Design review of a minibinder against a HotDog ACOT-type protein

The target was a HotDog ACOT-type domain-containing protein from a Lentisphaeria bacterium, possibly a single domain of it: MEETLAFEGLSRITSHLVMTGDLGVSGNLFGGKVMAWMDEAAAIYAMWATGSEKVVTRRFSEILFDKPVRNGELLEFYCGRPKTGRTSITFDIVASVRGMVKCQAECTFVAVNPDGSKKEVDWAKSPLA

The starting design was a 63-residue minibinder: MFNYGSSIAIQLVRLVLRLLNSDGGDPEEAYEEAQKLVKDDPNKEQLMRIAQFIIEKYVEANQ

Structure prediction before any mutation:
Amino acid sequence: MEETLAFEGLSRITSHLVMTGDLGVSGNLFGGKVMAWMDEAAAIYAMWATGSEKVVTRRFSEILFDKPVRNGELLEFYCGRPKTGRTSITFDIVASVRGMVKCQAECTFVAVNPDGSKKEVDWAKSPLA
Amino acid sequence: MFNYGSSIAIQLVRLVLRLLNSDGGDPEEAYEEAQKLVKDDPNKEQLMRIAQFIIEKYVEANQ
């Protein structure tokens, strides 16, 4: 029940099958890999929501790596519950295996022009509208 | 922060958005070009689902 509420308002963005090359010295999924996959999923969600071809990571909240992910598990990444800004979007991201939350954060991404300057988002044209 | 510049998923999303954001963006063209990009990738099914999700939501938002 509580795991179901943790996913309310979220959409699955990506998933990754954990393979031997993804493991750290502990034999569990390397935390750096989790963070890279998390940033990837979040970037995809932000690009979709803003319509921008380019986004940059502004912030991730504290991330706790206290629930190990094992070789052969399918790690799924969910994003949603957005808060929109003039050039930014803040939202939740949840990484889970078989509905059990392994890792989560709140994150903020900024839409940028090709020159790197902040890009105003036309939220009326966003799929979130 | 994290470097995802070579991610096929990110490349796919950028391609799809570029095609949809042009004047008179064509969802069919975006879908076809997405297929070409990922045709040999072992994760093709998931990648195409991402592309389809973006295209469908873009079409809904612009009607």

The site centred on a target helix bearing D39, E40, A43, I44, M47 and W48, flanked by the strand from S11 to L17 and the loop from G51 to E53. The binder met it with its N-terminal loop and its first and third helices. All structures and binding effects here were computed from modelled interfaces, not measured. Each candidate was made from the best design so far, the incumbent, and compared with it.

The first candidate combined K44A, Q46T and R49T in the binder's third helix. K44 had no stable target contact, Q46 hydrogen-bonded to target S15, including its backbone, and R49 lay near the like charge of target R12. Predicted binding was reduced, and the binder could not be placed reliably. The shorter threonine may have failed to reach S15, though the three effects could not be separated.

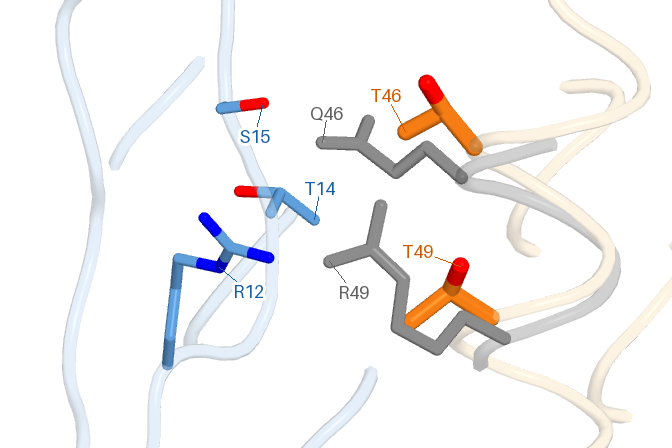
Q46T and R49T near target R12, T14 and S15, with old side chains gray, new ones orange and target residues blue. These views use one predicted model apiece and draw its polar contacts as dashes; some don't hold up in repeat predictions, and the text doesn't count them.

F2P altered the N-terminal loop, where the phenylalanine rested against target D39. Predicted binding was essentially unchanged, and the starting design stayed. Proline made no lasting contact, suggesting that an aromatic ring beside that acidic residue had contributed little.

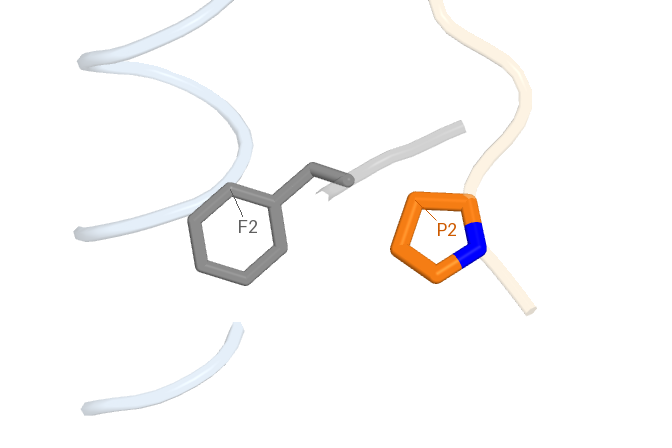
F2P, with the old binder laid onto the new pose and no target residue close enough to draw.

I50A shortened a third-helix residue that only grazed target I13, T14 and I44. This was a poorer predicted binder, with no well-defined binding mode. Despite its light contacts, isoleucine probably filled nonpolar space at the interface or supported the binder's own helices in a way a methyl group could not.

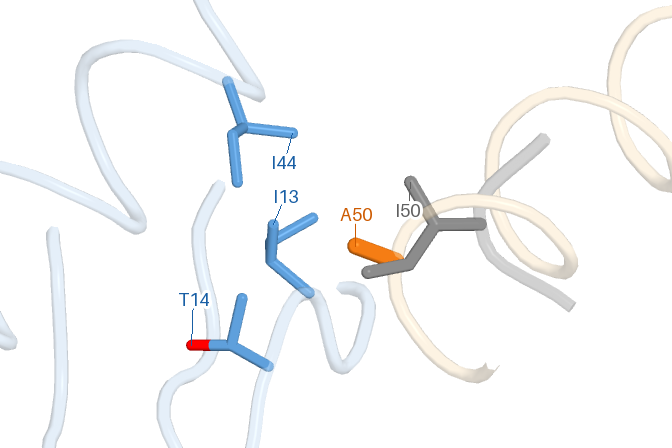
I50A beside target I13, T14 and I44.

Next came F2H, S7F and L17Y. Besides F2's contact with target D39, these involved the hydrogen bond from loop residue S7 to target E40, and first-helix L17, which lay against target M47, G51 and E53. Predicted affinity decreased sharply, and the complex had no dependable arrangement. Phenylalanine cannot replace serine's hydrogen bond, and tyrosine may have crowded the leucine's space. Either seemed a likelier cause than position 2, which had tolerated proline.

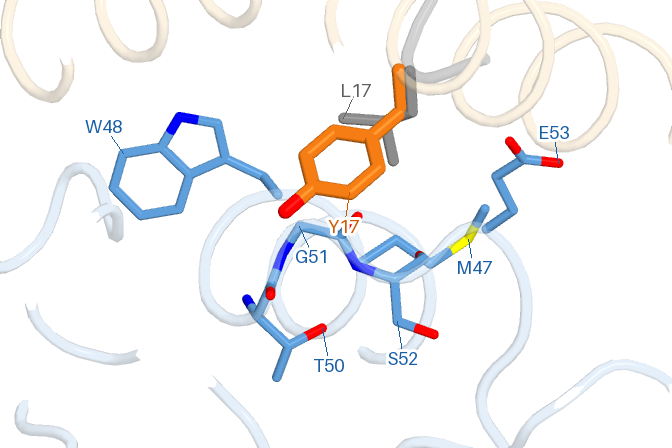
L17Y, with the variant laid onto the earlier design's pose, near target M47, W48, G51 and E53.

F2Y, V13T and R49M were then tried together. F2 touched target D39, first-helix V13 sat against target I44 and M47, and R49 was close to target R12. The candidate was a better predicted binder and became the incumbent. The pose shifted, leaving Y2 without a steady contact, T13 against the same residues as valine, and M49 brushing R12. Removing the repulsion between arginines could have helped, as could threonine's hydroxyl, but this comparison did not distinguish them.

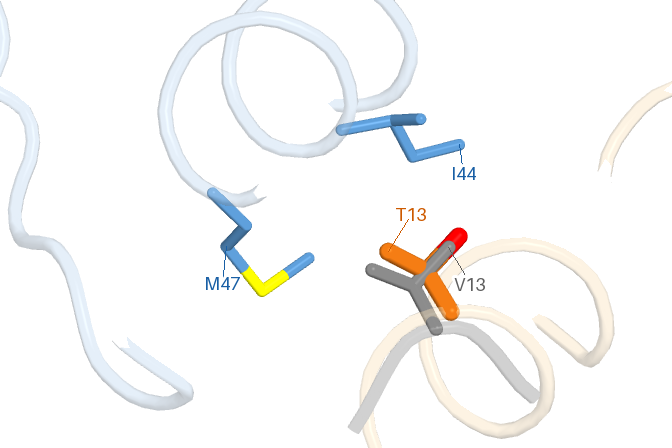
V13T against target I44 and M47.

R14K exchanged one positive side chain for another in the first helix. The arginine lay along target E53 and hydrogen-bonded to its backbone. Predicted affinity decreased. Lysine touched M47 and E53 but lost the hydrogen bond, so the reach and geometry of the guanidinium group apparently mattered beyond its charge.

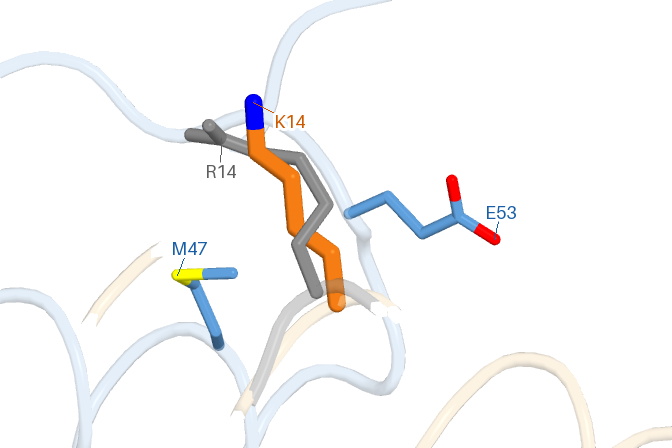
R14K beside target M47 and E53.

S7R was paired with F53Y. Binder S7 hydrogen-bonded to target E40, and F53, in the third helix, leaned on target W48. The pair scored far below the incumbent, and its placement was uncertain. Arginine might seem a natural partner for glutamate, but it may have been too large for serine's position. The hydroxyl added at 53 could also have contributed.

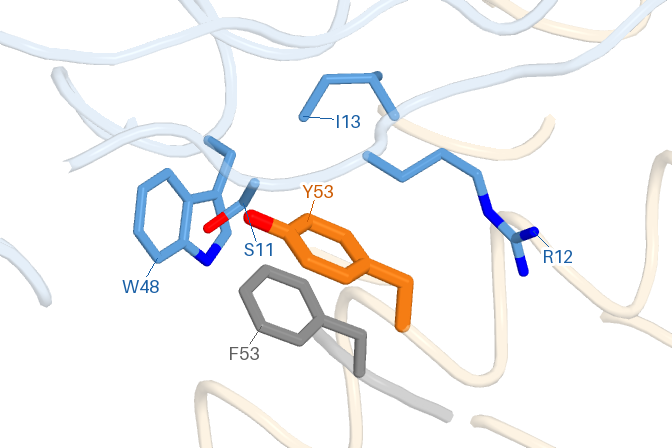
F53Y near target S11, R12, I13 and W48.

I10M and R14A both fell in the first helix, where I10 contacted target E40 and I44, and R14 held the backbone of target E53. The result was a poorer predicted binder with a shifted pose. M10 kept E40 but lost I44, while A14 only skimmed M47 and E53. Losing the backbone hydrogen bond was again a plausible cost, possibly compounded by weaker nonpolar packing at position 10.

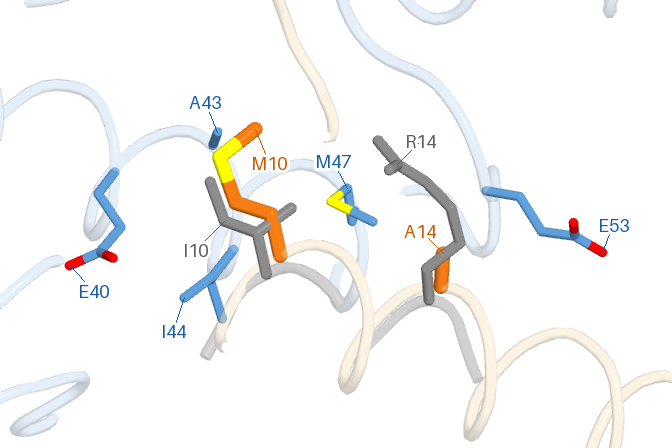
I10M and R14A facing target E40, A43, I44, M47 and E53.

Another candidate carried Y2L, Q46M and F53Y. Y2 had no consistent partner, Q46 touched and hydrogen-bonded to target S15, and F53 lay against target W48. Predicted binding was reduced. L2 also found no partner, M46 made only slight contact with S15, and Y53 stayed on W48. Methionine's inability to stand in for a polar amide offered one explanation, although the tyrosine was not cleared. Its survival in a defined pose did suggest that S7R had been the more disruptive half of the earlier pair.

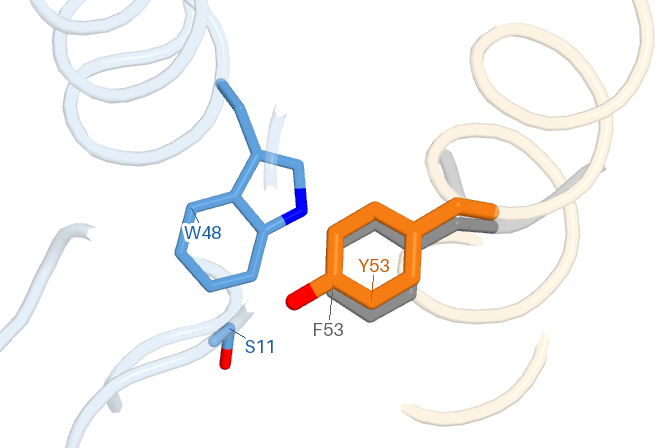
F53Y beside target S11 and W48.

E45A removed a negative charge from a third-helix position with no stable target contact. Predicted affinity increased, and the change was carried forward. Alanine stayed clear of the target too, but binder R14 gained contact with target M47. The effect was presumably indirect, perhaps through alanine's preference for helices or the lower negative charge facing a site with several acidic residues.

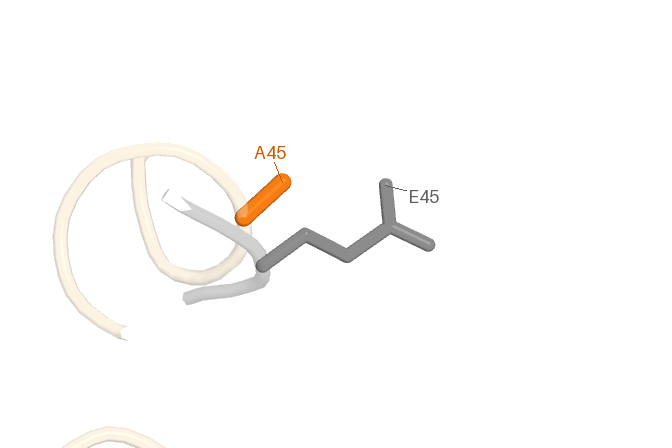
E45A, with no target residue close enough to draw.

Q46T was tested alone, in an incumbent whose glutamine now made only light contact with target S15, L17 and L74. It scored below that incumbent. Threonine retained just a faint touch on S15. Its short, branched side chain reaches less far and suits a helix less well, and either property could explain the result.

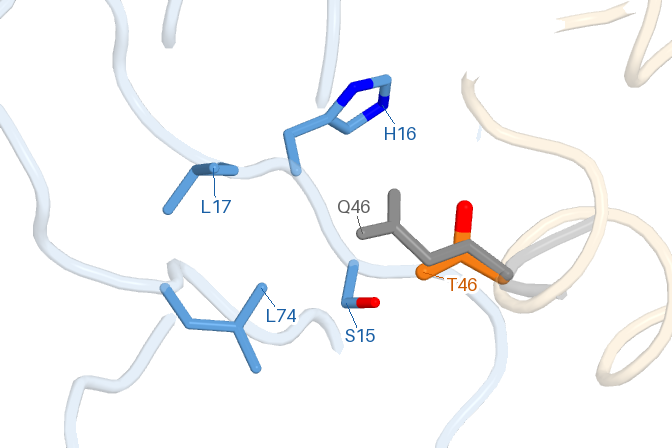
Q46T near target S15, H16, L17 and L74.

S22K and M49S followed. S22, in the loop after the first helix, had no regular target contact, while M49 rested against target R12. Predicted binding was improved, making this the new incumbent. K22 made no steady contact and S49 only grazed R12, so the contacts did not explain the gain. A small polar residue may have suited R12's surroundings, or the added positive charge may have helped at a distance.

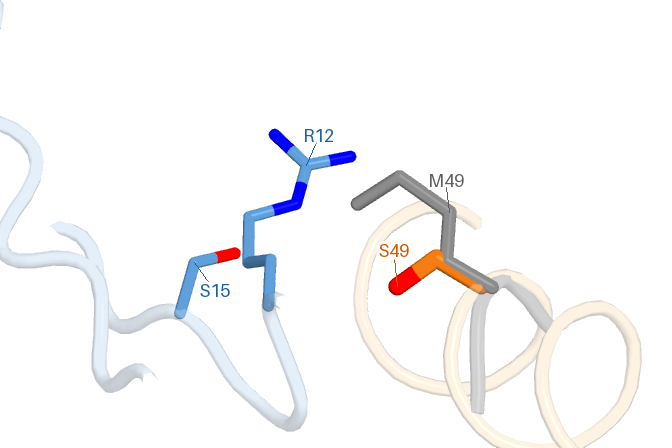
M49S near target R12 and S15.

S7G and A9V changed two binder residues that met target E40, S7 through its hydrogen bond and first-helix A9 through close packing. This was a much poorer predicted binder, and no reliable pose emerged. Glycine removed the hydroxyl and probably loosened the loop, while valine may have been too bulky against E40. Every replacement of S7 so far had accompanied a large predicted loss, though always alongside other changes.

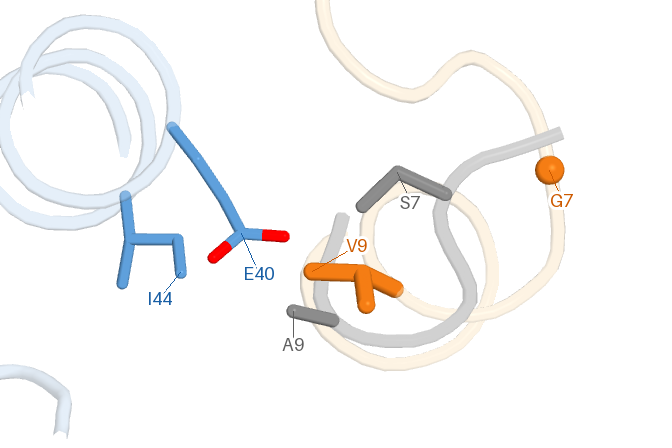
A9V and S7G near target E40 and I44.

T13V restored the original valine where threonine sat against target I44 and M47. Predicted affinity fell steeply. Valine kept both contacts, and hydrogen bonds returned from binder N21 to the backbone of target G51 and from binder Q46 to target S15. Binder L17, however, lost target W48. Because this resembled the starting interface, threonine may have favored a seating that brought L17 onto W48, worth more than those hydrogen bonds. The reversal supported V13T as a contributor to the earlier gain, although no partner for its hydroxyl was evident.

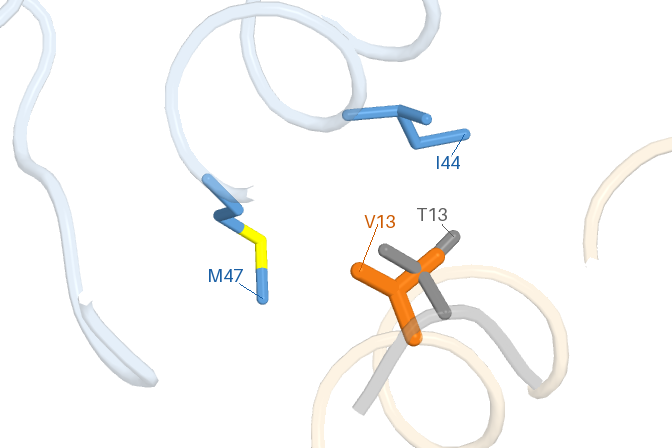
T13V against target I44 and M47.

A30V enlarged a residue in the binder's second helix that had no persistent target contact. The candidate scored below the incumbent. Valine made none either, leaving the interface contacts no guide to the cause. A branched side chain may have strained the helix or its packing within the binder.

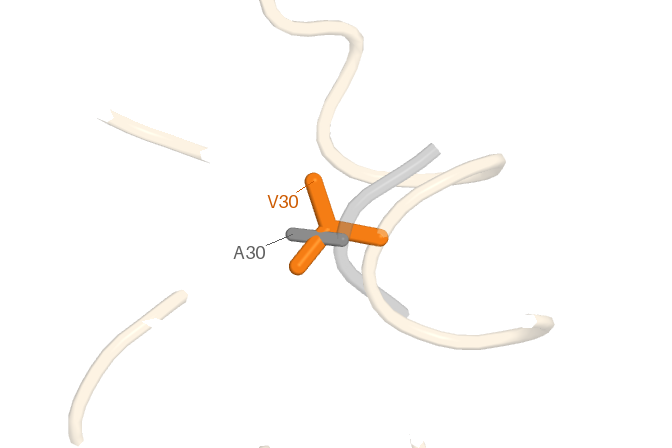
A30V, with no target residue close enough to draw.

Y4F, L17E and R18L were combined. Loop residue Y4 by then had no steady partner, L17 lay against target M47 and W48, and R18 ran alongside target E53 and formed a salt bridge with it. Predicted binding was greatly reduced, and the binder's position became unresolved. Putting a carboxylate on a nonpolar patch and removing the salt bridge were both likely costs, but neither was isolated.

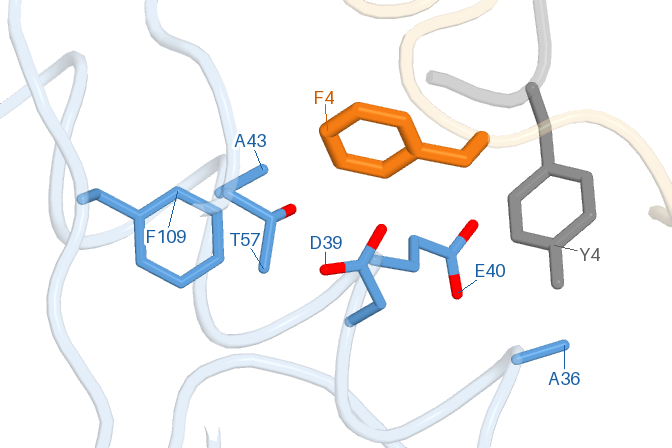
Y4F near target A36, D39, E40, A43, T57 and F109.

The best design overall was the incumbent carrying F2Y, V13T, S22K, E45A and R49S, the last reached by way of methionine. It was a far better predicted binder than the start, with a confidently modelled interface.

Its sequence was: MYNYGSSIAIQLTRLVLRLLNKDGGDPEEAYEEAQKLVKDDPNKAQLMSIAQFIIEKYVEANQ

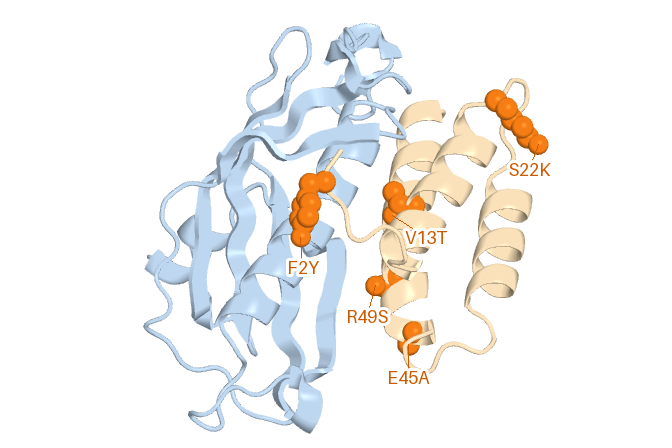
The final complex, with the target pale blue, the binder pale orange and side chains that differ from the start as orange spheres.

For this target, the predictions favored close-fitting, mostly nonpolar coverage of I44, M47 and W48. In the final binder, I10 and T13 covered target I44 and M47, L17 bridged M47 and W48, I50 met T14 and I44, and F53, I54 and K57 gathered around W48. Threonine was strongly preferred to the similarly shaped valine at 13, and isoleucine to alanine at 50. Polar anchors flanked this patch. Small S7 and A9 met target E40, while R14 bonded to the backbone of target E53 and R18 paired with its charge. Lysine did not substitute at 14.

At the margins, the predictions favored glutamine at binder position 46, alanine at 30 and 45 and, less certainly, a small neutral residue at 49 near target R12. Position 2 appeared permissive. On the evidence of combined changes, they argued against replacing S7, enlarging A9, putting bulk or charge at 17, removing the charge at 18 or adding a hydroxyl at 53. They also argued against recovering peripheral hydrogen bonds at the expense of contact with target W48.